The target is a WXG100 family type VII secretion target protein from Nocardia.

Target sequence: MLYDPAKILALISDLESYQSAITAERTNADDASKKLLSQAWQSGDSGASVAFQQKHKTLMDDMDGLLAVLGKGITNVRGALEKAQATDQHVADDFVW

Starting minibinder sequence: LYEAILKSKNPEKALEAFDQYVKAVKKIFKIFKKGLKKLFKSLGINDDEKIDKFFEKLEKKQF

Every structure and effect on binding described here comes from computation rather than experiment.

Is F18Y/L36F beneficial, detrimental or neutral for the starting binder?

Prediction: Beneficial. Binder L36 only grazes target L66, V69 and L70, whereas F36 rests against them, suggesting that the ring fills this hydrophobic patch better. Binder Y18 keeps the old contact with target L36, and its contribution cannot be separated. This variant becomes the parent, the best design so far and the base for further mutations.

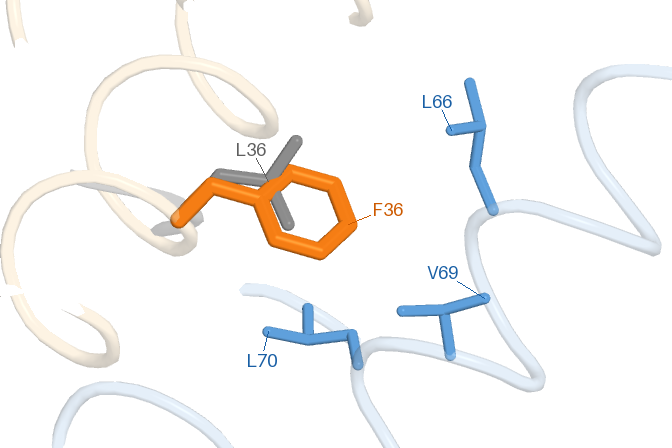
L36F beside target L66, V69 and L70, with the old side chain gray, the new one orange and target residues blue. These views use one predicted model apiece and draw its polar contacts as dashes; the description keeps to bonds found in a majority of the models.

Would F36W/L39K make the binder better?

Prediction: Probably not; it looks far worse, so the parent stays. Binder W36 covers the same patch as F36, but K39 gives up the leucine's packing against target L15 and G73. A charge on this nonpolar surface is a plausible cause, though tryptophan may also be too bulky.

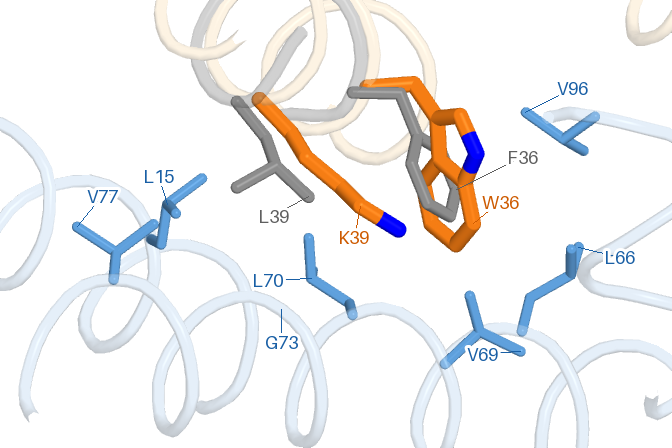
F36W/L39K with target L15, L66, V69, L70 and G73.

Is Y18I/A24Y likely to make the binder stickier toward the target?

Prediction: No, likely less sticky, and neither mutation is kept. Binder I18 still meets target L36, while Y24 adds target A32 to the alanine's contacts with N28 and A29. These contacts do not explain the decline.

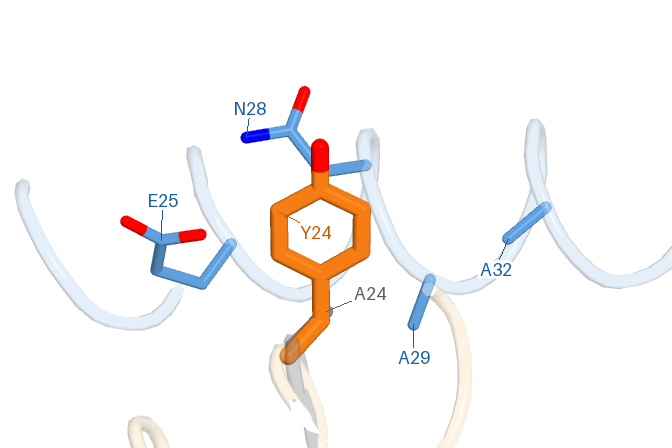
A24Y with target E25, N28, A29 and A32.

If the parent acquires I31L/L58M, which way would binding move?

Prediction: Probably nowhere, so the parent is retained. Binder L31 lies against target Y18, A21 and I22 just as isoleucine does. Binder M58 makes fuller contact with target L66, while binder K61 loses its salt bridge to target D62. Both swaps preserve hydrophobic character, which may be why they are tolerated.

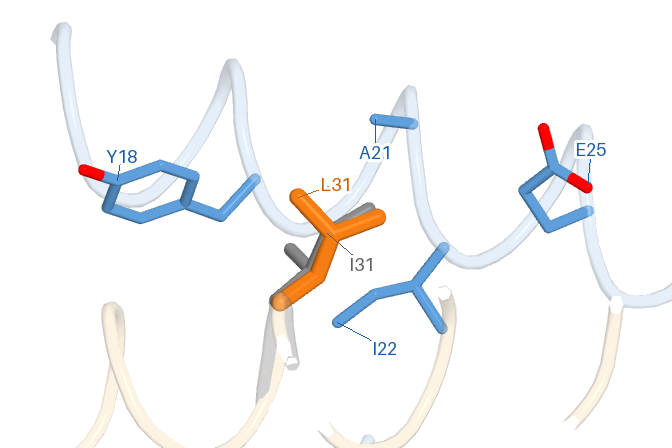
I31L with target Y18, A21, I22 and E25.

Which label fits F36L/L58F: beneficial, detrimental or neutral?

Prediction: Strongly detrimental, and the variant is dropped. Back as leucine, binder position 36 leaves target L66 and V69 and only brushes L70. Binder F58 offers little in return, skimming target D62. This supports a role for the F36 ring, although L58F may share the blame.

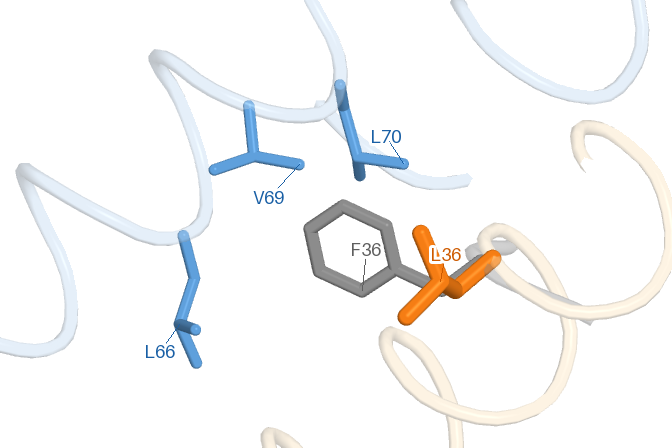
F36L with target L66, V69 and L70.

Would K9D/G35A/L43M/D47A improve the binder?

Prediction: Probably, yes. In the binder's loop, D9 keeps the backbone hydrogen bond to target A40 and replaces the lysine's hydrogen bond to Q42 with bonds to the backbone of Q42 and S43. A short carboxylate is well suited to accepting such bonds.

Binder A35 settles against target Y18 and L70, which glycine hardly reaches, and alanine also favors a helix. Binder positions 43 and 47 have no consistent target contact before or after. No mutation is isolated, and all four pass into the new parent.

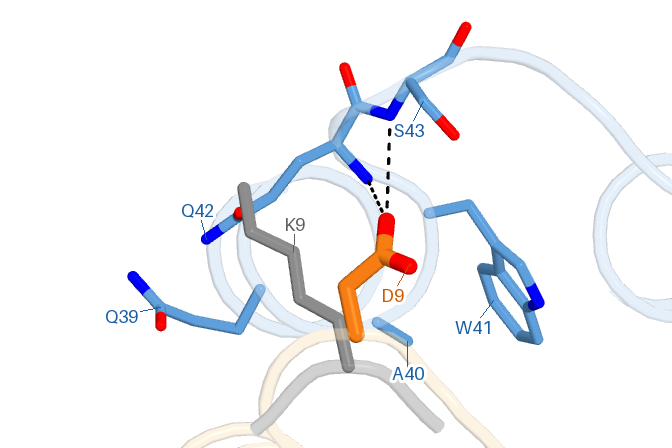
K9D with target Q39, A40, W41, Q42 and S43.

Is L1V/Y21A likely to tighten the binder's hold on the target?

Prediction: No, the hold is likely much weaker, and the parent stands. Binder Y21 nestles among target A29, A32, S33, F52 and H56 and hydrogen-bonds to H56, and alanine loses nearly all of this. That is probably the main cost, though binder V1 also lets go of target W41.

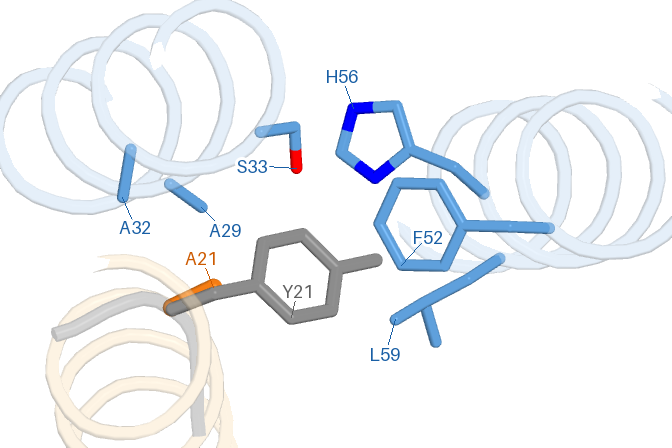
Y21A with target A29, A32, S33, F52 and H56.

With A17T/F40L added to the parent, where would binding go?

Prediction: Downward, most likely, so the pair is set aside. Binder T17 gains contact with target A32 and a hydrogen bond to Q39, but binder N10 loses a hydrogen bond to that same glutamine, so the gain may only be a trade. Neither F40 nor L40 of the binder touches the target consistently here, leaving that mutation's role unclear.

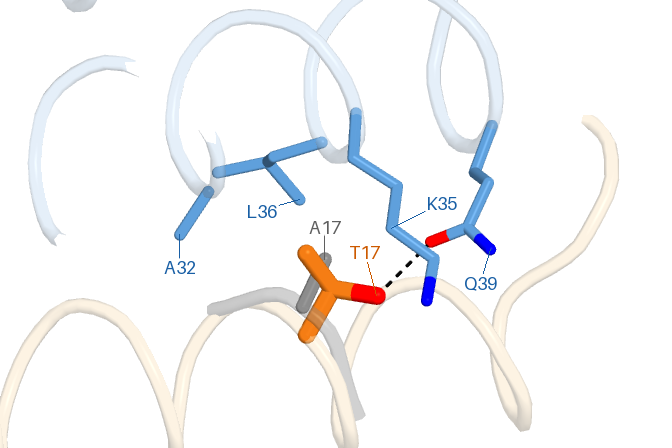
A17T with target A32, K35, L36 and Q39.

Does I28P/M43L count as beneficial, detrimental or neutral?

Prediction: Detrimental, and the parent is unchanged. Binder P28 retains target E25 and M63 but loses R26, while binder position 43 still has no regular partner. Contacts from the binder's D9 and N10 also fall away. Proline lacks the backbone NH that a helix relies on, so it may distort the binder's long second helix.

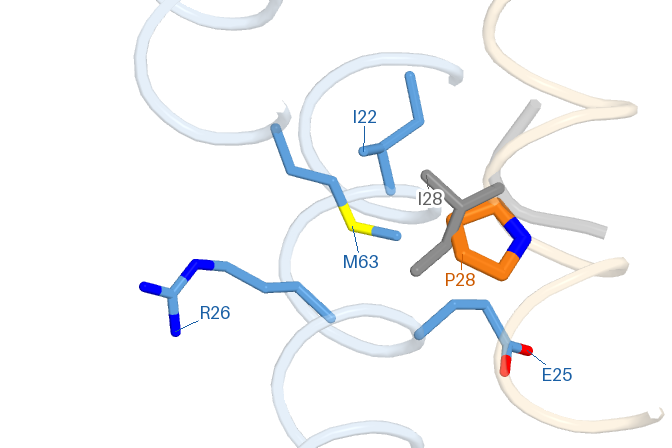
I28P with target I22, E25, R26 and M63.

Would Y18V/F40L give a better binder?

Prediction: Probably not; it looks much worse and is discarded. Binder V18 still touches target L36 and binder position 40 makes no lasting contact, but the binder loses packing at L1 (target W41) and D9 (target A40 and Q42). Both variants with a smaller, β-branched residue at binder position 18 fare poorly, hinting that a ring supports this end of the interface, though neither tests it alone.

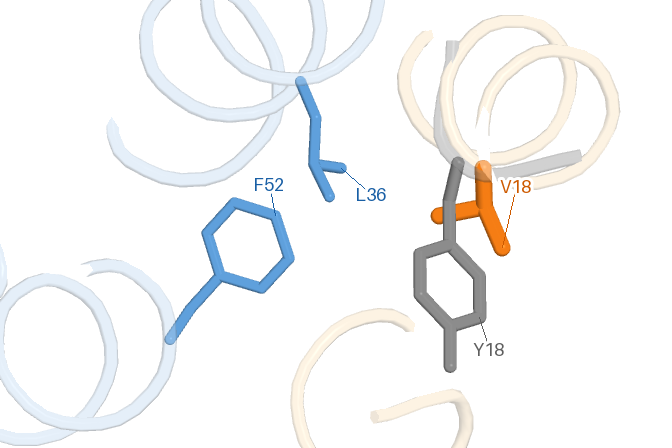
Y18V with target L36 and F52.

Is the binder likely to be stickier with K13T/A17I/F36R/S42E?

Prediction: No, likely far less sticky, so none of these is adopted. Binder T13 keeps target Q39, binder I17 adds target A32 and Q39, and binder E42 reaches target L11. However, binder R36 abandons target L66, V69 and L70. Replacing a ring with a charge at this hydrophobic patch plausibly outweighs the additions.

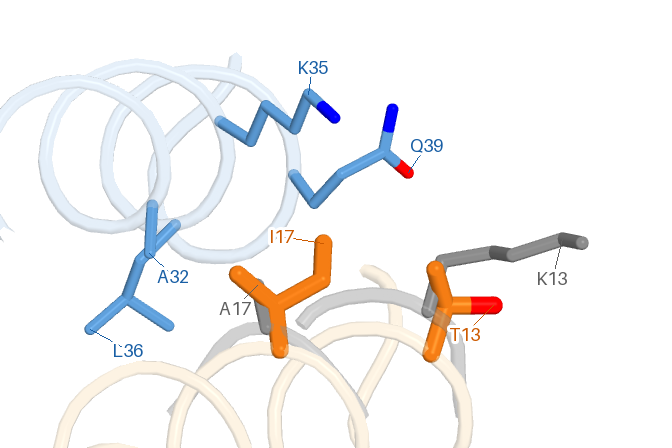
K13T/A17I with target A32, K35, L36 and Q39.

Suppose the parent takes on Y21H/F55E: in which direction would binding shift?

Prediction: Sharply downward, most likely, and the parent remains. Binder H21 preserves the hydrogen bond to target H56 but no longer packs against A32 or H56. Binder E55 loses the phenylalanine's contact with target L66. Either loss of packing could be responsible, and keeping the hydrogen bond does not rescue the variant.

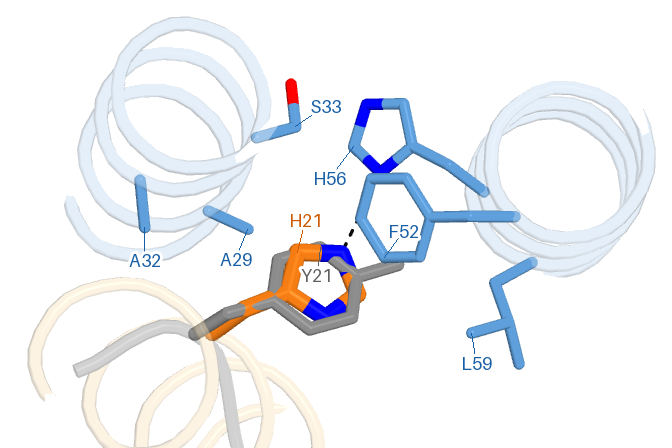
Y21H with target A29, A32, S33, F52 and H56.

Is K23R/A24I best called beneficial, detrimental or neutral?

Prediction: Beneficial, and both mutations enter the new parent. Binder I24 keeps target N28 and A29 and extends to E25, whereas binder position 23 has no stable contact as lysine or arginine. Added packing from isoleucine is a reasonable but unconfirmed explanation. Bulk is no guarantee, since the earlier variant containing A24Y loses ground.

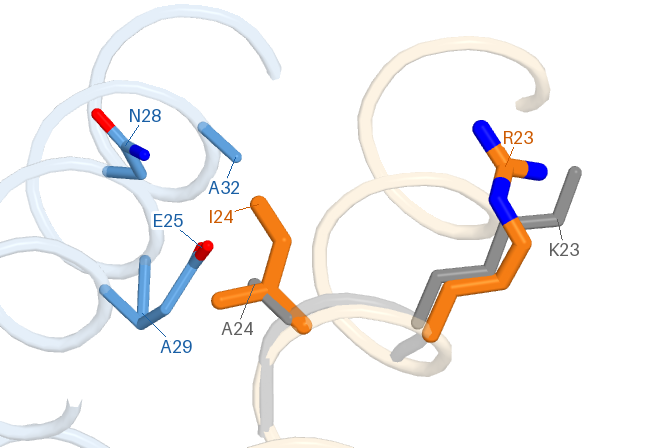
K23R/A24I with target E25, N28, A29 and A32.

Would the binder be better with A14L/A35L/K38N/S42F?

Prediction: Probably not; it looks far worse, and the parent is kept. The binder's larger L14, L35 and F42 all find new partners, including target W41, L15 and I8 respectively. Yet binder N38 forfeits the salt bridge to target D14, and binder D9 loses its backbone hydrogen bond to target A40. The extra bulk may keep the binder from seating closely.

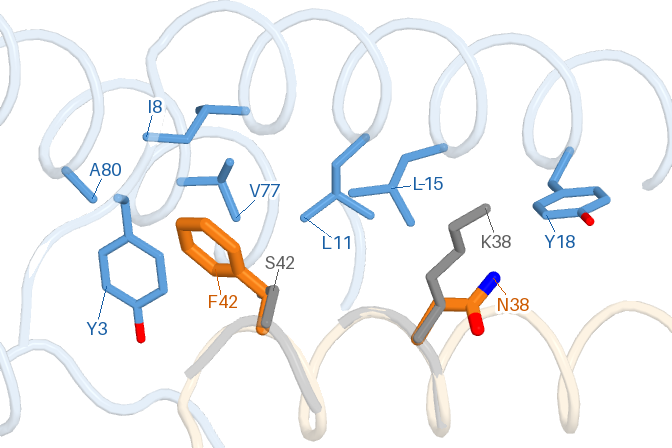
K38N/S42F with target I8, L11, Y18, V77 and A80.

Is K13N/Q20K/K50V/K61H likely to make the binder cling more tightly?

Prediction: No, binding is likely about the same, and the variant is not carried forward. Binder N13 hydrogen-bonds to target Q39, and binder H61 exchanges the salt bridge with target D62 for a backbone hydrogen bond to K55. Binder positions 20 and 50 lose target A32 and W97 respectively. These contacts may matter little, or the changes may cancel.

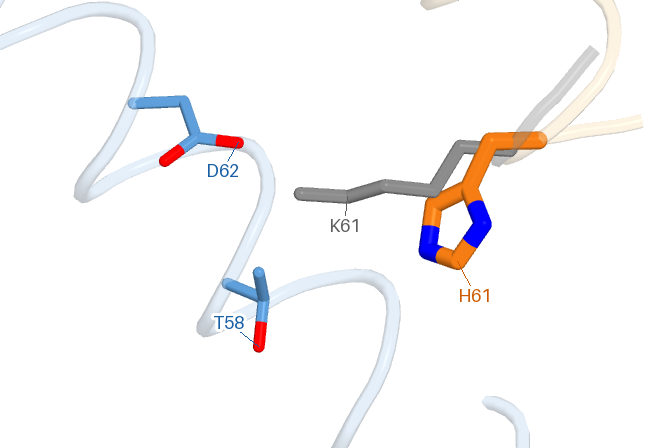
K61H with target T58 and D62.

If A35L/M43F is introduced into the parent, which way would binding go?

Prediction: Steeply downward, most likely, so the parent holds. Binder L35 adds target L15, and binder position 43 moves from target Q89 to V77. Meanwhile binder K34 loses target Y18, and binder L39 loses target L15. Both variants containing A35L do far worse, suggesting that leucine crowds this site, although each carries other mutations.

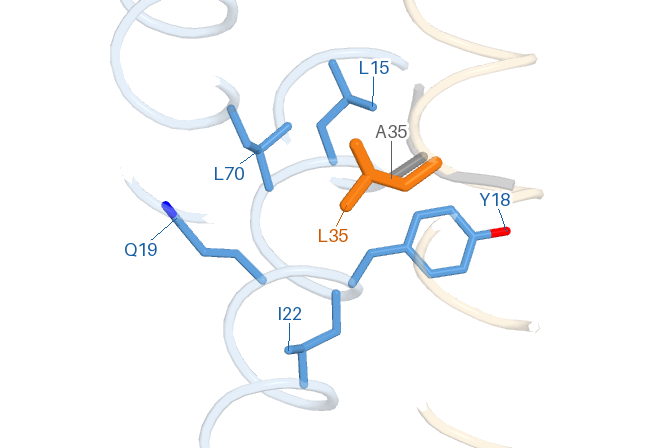
A35L with target L15, Y18, Q19, I22 and L70.

Which describes V25I/I51Q: beneficial, detrimental or neutral?

Prediction: Highly detrimental, and the pair is rejected. Binder position 25 shifts from target L59 to M63, binder Q51 loses a faint contact with target F95, and binder F55 parts from target L66. Isoleucine may fit poorly, or glutamine may unsettle the binder's own packing, but the contacts do not clearly account for so large a drop.

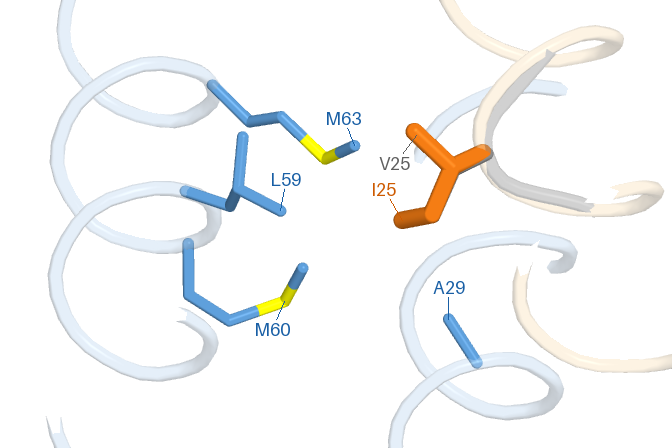
V25I with target A29, L59, M60 and M63.

The best design overall carries K9D/F18Y/K23R/A24I/G35A/L36F/L43M/D47A. It is predicted to bind far better than the starting design, and its interface is modelled with confidence.

Final sequence: LYEAILKSDNPEKALEAYDQYVRIVKKIFKIFKKAFKKLFKSMGINADEKIDKFFEKLEKKQF

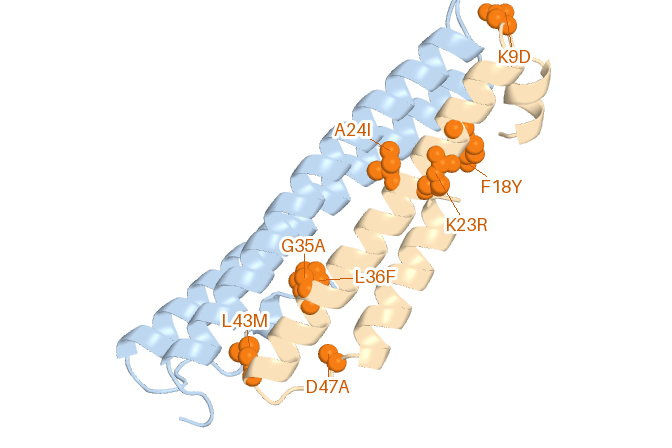
The whole final complex, with the target pale blue, the binder pale orange and side chains that differ from the start as orange spheres.

Against this target, the predictions favor a long helix with a hydrophobic face and aromatic anchors. The best-supported anchors are binder F36, on target L66, V69 and L70, and binder Y21, which combines packing around target F52 with a hydrogen bond to H56. Between them, binder I24, V25, I28, I31 and F32 supply nonpolar packing, with leucine apparently tolerated at 31. The favored binder also has a ring at 18, a small alanine at 35, leucine at 39 and phenylalanine at 55. Its F40 meets target V91, A92 and F95 in the final model.

Toward the ends of the interface, the predictions favor polar partners: binder D9 for the backbone of target Q42 and S43, binder N10 for target Q39, and binder K38 for target D14. They argue against charges at binder positions 36, 39 and 55, smaller side chains at 18, 21, 36 and 40, extra bulk at 35, and proline within the helix. Because the mutations come in groups, each of these preferences remains an inference.